The binder, a nanobody, covered a largely helical surface on an anti-sigma factor antagonist from Anaerosporomusa subterranea, where hydrophobic side chains sit beside arginines and short loops. Nothing here was measured: every structure and every effect on binding is a prediction.

Target sequence: MNGNLRVEGEQVVLTVGGDFQGRNAADVRDALIECLQNGHHSIVVDLTDVSAINATGLGVLISIQQRLESLDGKLSLQGVNNSLKQVFERTRLCQTFGI

Starting nanobody: QVQLVESGGGLVQAGGSLRLSCAASGFTSGLNIMHWYRQAPGKEREWVAAIFIVIGRTHYADSVKGRFTISRDNAKNTVYLQMNSLKPEDTAVYYCNVTQLDDDGELYDYWGQGTQVTVSS

This is the structural model for those sequences.
Amino acid sequence: MNGNLRVEGEQVVLTVGGDFQGRNAADVRDALIECLQNGHHSIVVDLTDVSAINATGLGVLISIQQRLESLDGKLSLQGVNNSLKQVFERTRLCQTFGI
Amino acid sequence: QVQLVESGGGLVQAGGSLRLSCAASGFTSGLNIMHWYRQAPGKEREWVAAIFIVIGRTHYADSVKGRFTISRDNAKNTVYLQMNSLKPEDTAVYYCNVTQLDDDGELYDYWGQGTQVTVSS
Repeated sequence: MNGNLRVEGEQVVLTVGGDFQGRNAADVRDALIECLQNGHHSIVVDLTDVSAINATGLGVLISIQQRLESLDGKLSLQGVNNSLKQVFERTRLCQTFGI
Repeated sequence: QVQLVESGGGLVQAGGSLRLSCAASGFTSGLNIMHWYRQAPGKEREWVAAIFIVIGRTHYADSVKGRFTISRDNAKNTVYLQMNSLKPEDTAVYYCNVTQLDDDGELYDYWGQGTQVTVSS
């Protein structure tokens, strides 16, 4: 995992390093699954350094959010720039992720 | 090429039910979201419901929550809109749409030709 994981109060914050696609998307998925397995159900994914997301990356976020919702948890995003936000707007996911 | 064919529209009395179908073909890799939109005469096209094809996650416009249900049958590549407790305000041409995010991060939209739903009072 090329990002940083930190605890902020009751939340875990995962910073994604690089574009959210390909191998990086798989690494992020694995890190998020590890968070779930360690009992963290309130997770923030920080996309400040991310300029692009593809189908693989968005699929990771949706899959993990669906798991978290079944556990009464949530996945939120922060640091979403305008170009990335257009992807979430056109796929109708802004409210899901609190952006 | 993604091709979409809607069916199931018709005339129904208020309080009645109708089930729309959208048969899809030509999906490629990527993330596909199927939508239903509707357009009443003289009004802008409005979004009704969405379903993520693989994952099954659904979303609804406030005006239809509790009355409409979107579902899928992936073996048939078909999405359904079950419309219950229909009101005259639901009268519109209903359109199937697919929004696709591909592996290069590009967004595409595909539209069907629409099916008329008329709800009489």

Numbering runs sequentially along each chain, without an antibody scheme. At the start, the binder's CDR3 lay against target Asn54, Ala55, Leu58, Val87 and Arg90. CDR1 reached target Ala55, Leu58, Thr91 and Arg92, CDR2 met Ile62, Glu69 and Leu93, and framework residues Tyr37 and Trp47 also engaged target Arg92. Each design was built on and compared with the best so far, called the reference. All swaps were in the binder.

Arg57 to Asn in CDR2, together with Asp109 to Trp in CDR3, was predicted to weaken binding greatly. The original residues had formed salt bridges with target Glu69 and Arg90, respectively, and without them no reliable pose emerged. Removing both charges probably mattered, although their shares could not be separated.

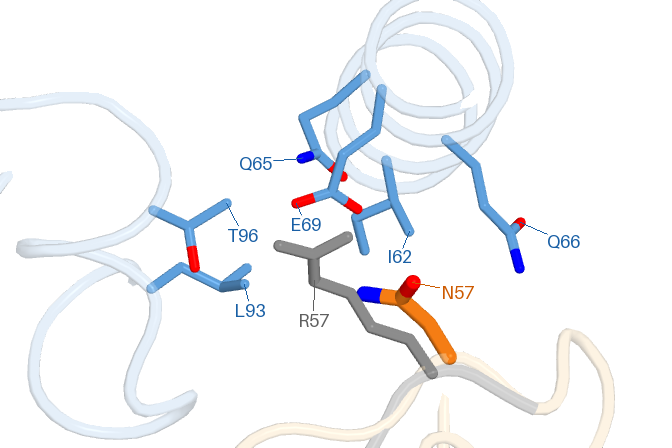
Arg57 to Asn, with the old side chain in gray, the new one in orange, and target residues including Gln65, Gln66 and Glu69 in blue. Throughout, dashed lines are the polar contacts of just the one model drawn; the text counts only contacts that most of the models share.

For Gln100 to Asn with Gly105 to Ala, both in CDR3, the predicted direction of binding was upward. Position 100 had no lasting target contact either way. Gly105 had only grazed target Ile53 and Asn54, whereas alanine rested against Asn54, and binder His35 gained a hydrogen bond to the backbone of target Arg90. The added methyl may have improved the fit, though neither swap was tried alone. This design became the reference.

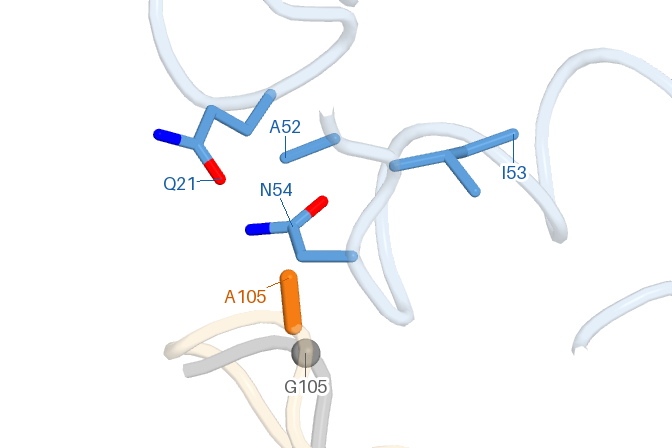
Gly105 to Ala, near target Gln21, Ala52, Ile53 and Asn54.

Asp102 to Ile and Asp103 to Gln in CDR3 badly hurt computed binding. Asp102 had made a backbone-to-backbone hydrogen bond with target Ala55, and the backbone of Asp103 had bonded to target Asn54. The new design could not be placed with confidence. Since those bonds used the main chain, a change in loop shape is one possible cause.

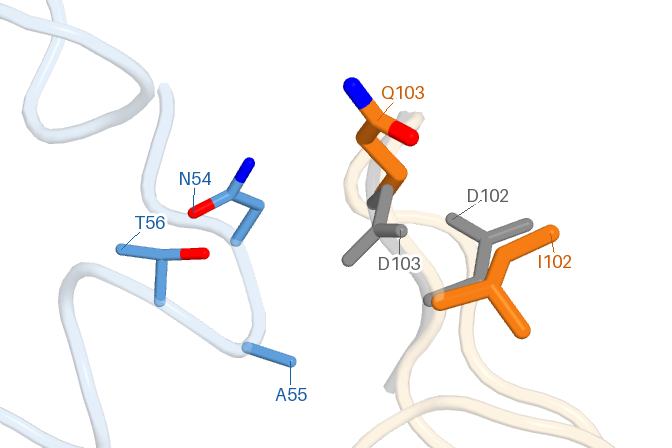
Asp102 to Ile and Asp103 to Gln, beside target Asn54, Ala55 and Thr56.

Arg57 to Gly, on its own, was expected to lower affinity. Glycine gave up the salt bridge to target Glu69 and made no stable contact, while the bond from binder His35 to target Arg90 also disappeared. This edge of the site seemed to reward a long, charged side chain.

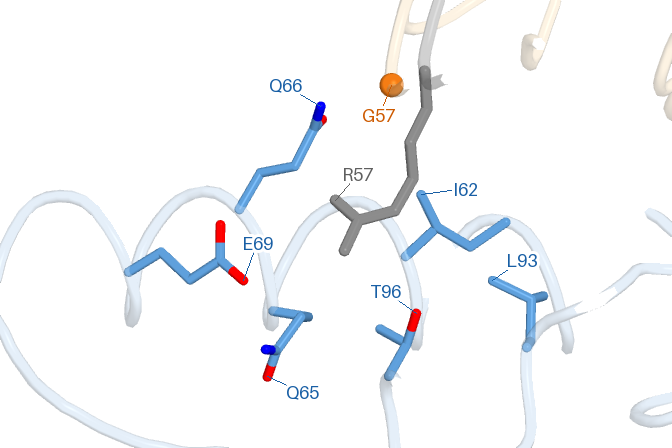
Arg57 to Gly, with target Ile62, Gln65, Gln66 and Glu69 nearby.

It seemed from the modelling that Gly30 to Ser in CDR1, paired with Arg57 to Ser, left affinity lower. Position 30 just brushed target Ala55 before and after. Ser57 merely skimmed target Gln66 in place of the Glu69 salt bridge, and the binder's His35 hydrogen bond was lost again. Given the glycine result, losing arginine was the likelier cause.

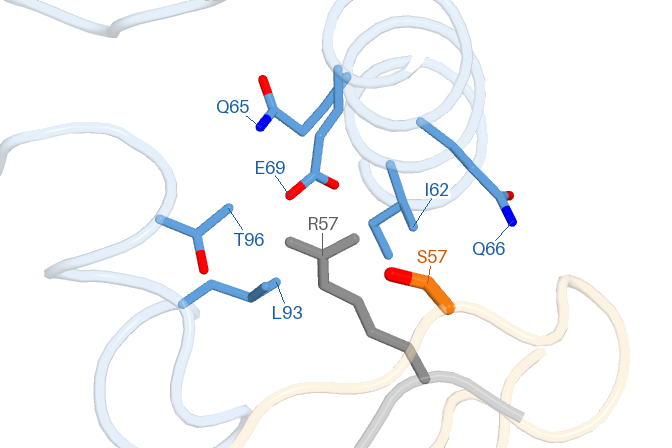
Arg57 to Ser, among target Gln65, Gln66 and Glu69.

Asp102 to Asn with Asp103 to Val was predicted to leave binding about as it was. Both backbone hydrogen bonds, to target Ala55 and Asn54, survived. Neither negative charge therefore appeared essential, although the earlier isoleucine and glutamine pair showed that the loop would not accept just anything. The reference kept its aspartates.

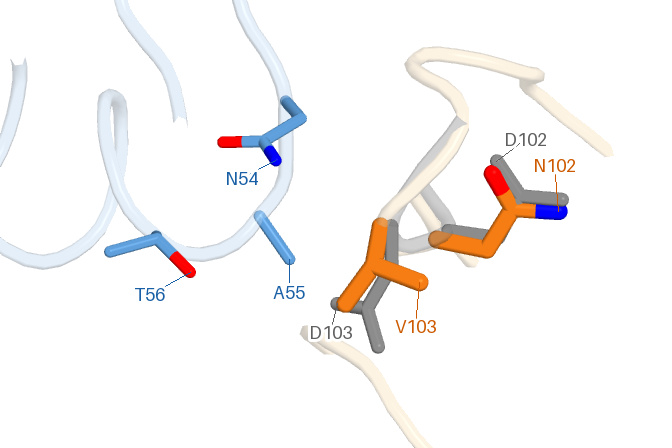
Asp102 to Asn and Asp103 to Val, next to target Asn54, Ala55 and Thr56.

With Leu107 to Asp in CDR3, computed binding went sharply downward. Leucine had nestled against target Gln86, Val87 and Arg90, and aspartate yielded no dependable pose. An acid might look suited to a neighboring arginine, but leucine was probably covering the valine and the nonpolar stretch of the arginine side chain, which a short carboxylate does poorly.

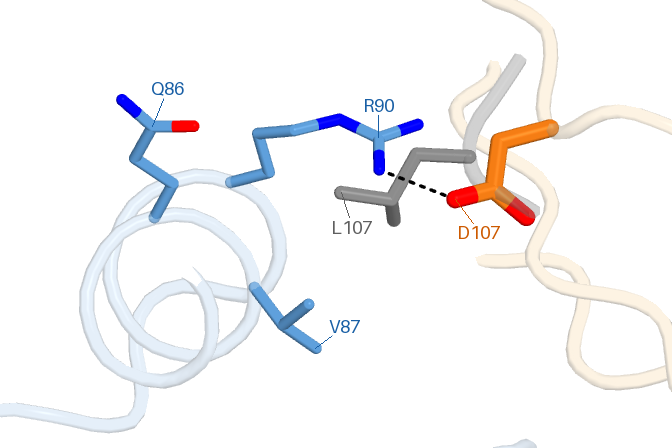
Leu107 to Asp, facing target Gln86, Val87 and Arg90.

Gly30 to Arg hurt predicted binding severely. The glancing contact with target Ala55 vanished, arginine found no consistent partner, and binder His35 no longer leaned on target Arg92. Such small contact changes hardly explain so large a loss, though arginine may have disturbed the shape of CDR1.

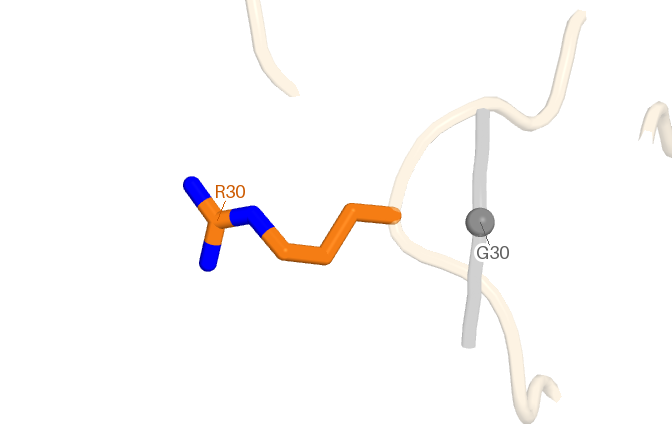
Gly30 to Arg, with the old binder laid onto the new pose and no target residue close enough to draw.

Leu31 to Ile in CDR1 and Val54 to Gly in CDR2 were together expected to raise affinity. Isoleucine sat against target Ala55 and Leu58 just as leucine had, and binder position 54 made no persistent contact in either form. The contacts did not reveal which swap helped, or why. Both went into the new reference.

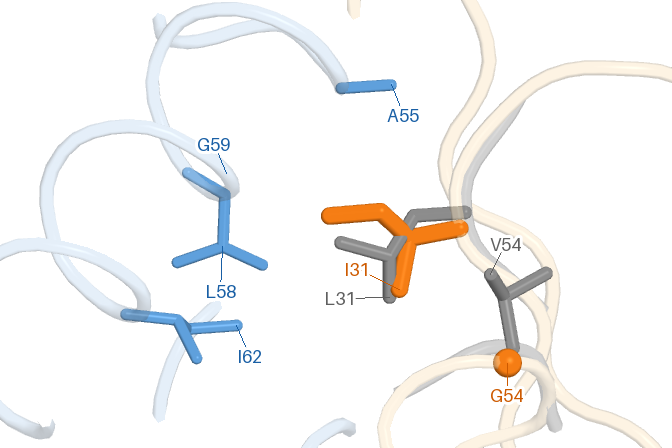
Leu31 to Ile and Val54 to Gly, shown with target Ala55, Leu58, Gly59 and Ile62.

Ile31 to Tyr with Asp102 to Gly appeared to leave modelled affinity far lower. Tyrosine lay on target Leu58 and Ile62 instead of Ala55 and Leu58, while Gly102 kept the backbone bond to target Ala55. Binder His35 and Tyr37 lost their hydrogen bonds to target Arg90 and Arg92, and binder Phe52 left target Ile62.

New contacts formed from binder Phe52 and His59 to target Arg92, and from binder Leu101 to target Val87, but evidently did not compensate. The bulky ring may have shifted the interface, or glycine may have loosened CDR3.

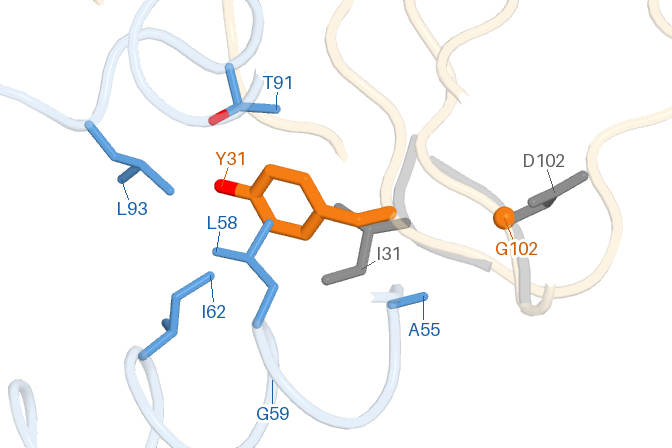
Ile31 to Tyr and Asp102 to Gly, with target Ala55, Leu58 and Ile62.

Met34 to Val in CDR1 was predicted to strengthen binding. Neither residue held a contact with the target, but binder Arg57 gained a hydrogen bond to target Gln65. Position 34 usually points into a nanobody's core, so valine may have acted by adjusting how the loops were supported. This design took over as the reference.

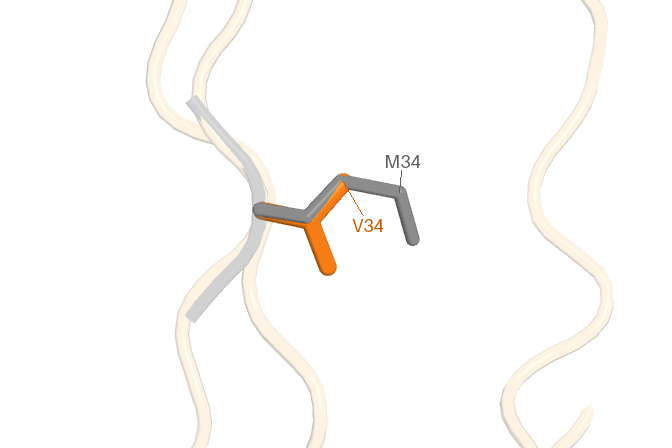
Met34 to Val, with no target residue near enough to be drawn.

For Leu101 to Phe combined with Leu107 to Asp, both in CDR3, the predicted direction was steeply downward. Phenylalanine kept leucine's contacts with target Asn54, Ala55 and Leu58 and extended to Val87, Arg90 and Thr91. Asp107 traded packing on target Val87 and Arg90 for a salt bridge to that arginine.

Binder His59 picked up target Thr96, and binder Asp103 engaged target Asn54 more closely. However, binder His35 and Thr99 lost their contacts with target Arg90, and binder Arg57 lost a hydrogen bond to target Thr96. Asp107 had already fared badly alone, so phenylalanine could not be blamed with certainty. Even a new salt bridge did not make up for the changes.

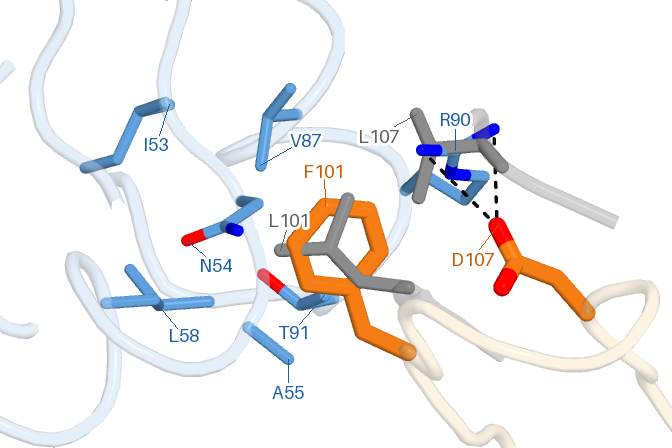
Leu101 to Phe and Leu107 to Asp, against target Ala55, Leu58, Val87 and Arg90.

Leu101 to Arg did great harm to computed binding. Leucine had fitted against target Asn54, Ala55 and Leu58, and with arginine no convincing complex was found. Placing a charge on this mostly nonpolar patch was probably too costly.

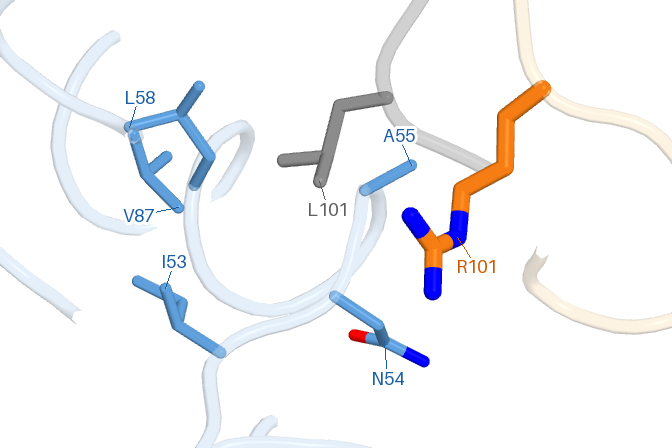
Leu101 to Arg, laid onto the reference pose beside target Asn54, Ala55 and Leu58.

Phe52 to Asp in CDR2, with Asp104 to Glu in CDR3, was expected to leave affinity roughly intact. The ring had covered target Ile62, Thr91 and Leu93, whereas aspartate only grazed Ile62. Glu104 lightly touched target Asn54, where Asp104 had had no regular partner. Hydrogen bonds from binder Tyr37 to target Arg92 and binder Arg57 to target Thr96 were lost as well. The contacts did not explain why all this cost so little, and the reference stood.

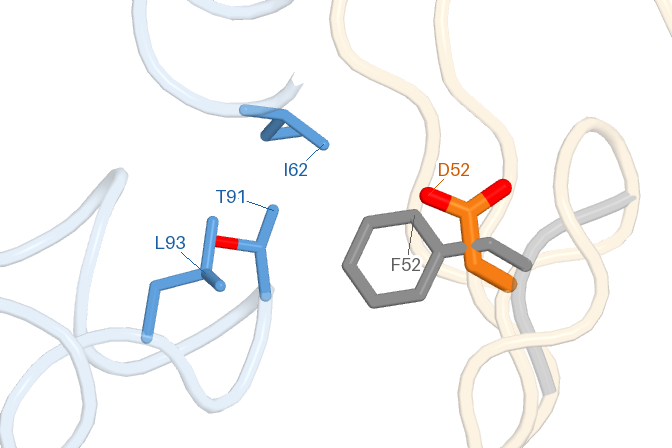
Phe52 to Asp, opposite target Ile62, Thr91 and Leu93.

Ile55 to Val in CDR2 seemed to leave predicted affinity about where it was. Isoleucine had been only marginally in touch with target Ile62 and Gln66, and the shorter valine fell out of contact. That interaction probably contributed little. The reference retained isoleucine.

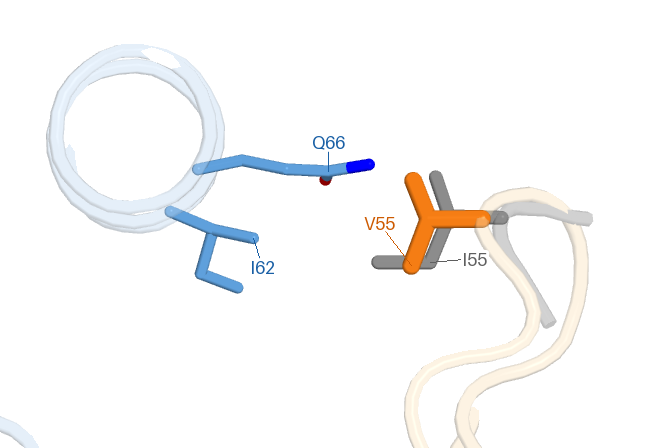
Ile55 to Val, near target Ile62 and Gln66.

Asp103 to Asn with Leu107 to Glu was predicted to weaken binding drastically. The reference had a backbone bond from position 103 to target Asn54, and Leu107 lay on target Val87 and Arg90, but this design had no trustworthy pose. Position 103 had tolerated valine in one pairing, so another acid at 107 was the stronger suspect.

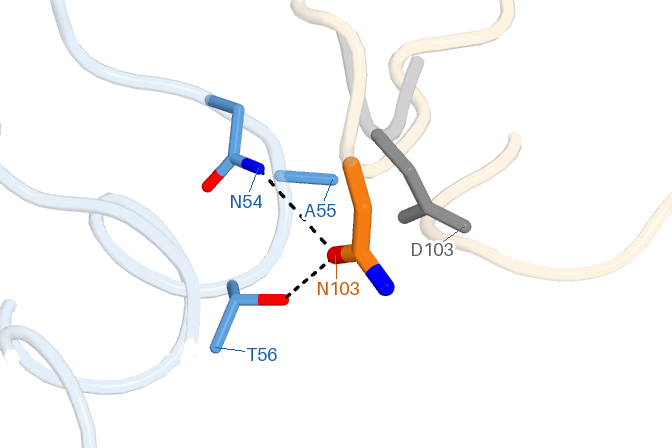
Asp103 to Asn, alongside target Asn54, Ala55 and Thr56.

The best design overall carried Leu31 to Ile, Met34 to Val, Val54 to Gly, Gln100 to Asn and Gly105 to Ala. Its predicted binding was far better than that of the starting nanobody, and its interface was modelled with confidence.

Final sequence: QVQLVESGGGLVQAGGSLRLSCAASGFTSGINIVHWYRQAPGKEREWVAAIFIGIGRTHYADSVKGRFTISRDNAKNTVYLQMNSLKPEDTAVYYCNVTNLDDDAELYDYWGQGTQVTVSS

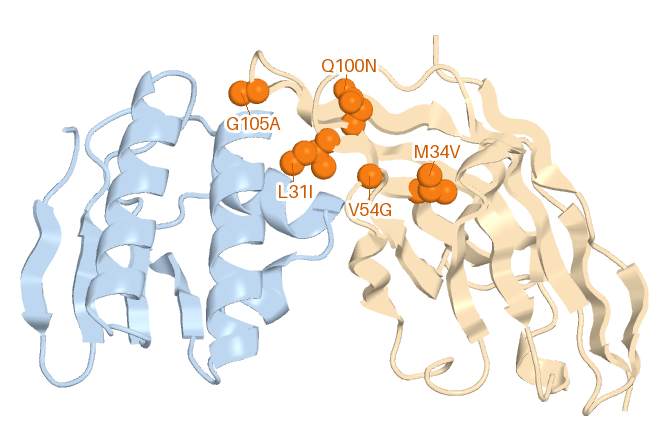
The whole final complex, with the target in pale blue, the binder in pale orange and side chains that differ from the start as orange spheres.

For this target, the predictions favored aliphatic side chains at binder positions 31 and 101, covering target Ala55 and Leu58, and leucine at 107, against target Val87 and Arg90. They favored arginine at binder position 57, which in the best design bonded to target Gln65 and Thr96 and rested on Leu93. Binder positions 102 and 103 appeared to need a backbone able to bond to target Ala55 and Asn54 more than they needed charge.

The best design also used binder His35, Thr99 and Asp109 around target Arg90, and binder Tyr37 and Trp47 at target Arg92, though none was tested alone. Modest swaps accompanied the predicted gains, including alanine at binder position 105 and valine at 34, away from the contact surface. The predictions argued against acids at binder position 107, arginine at 30 or 101, short side chains at 57 and, less certainly, a bulky aromatic at 31.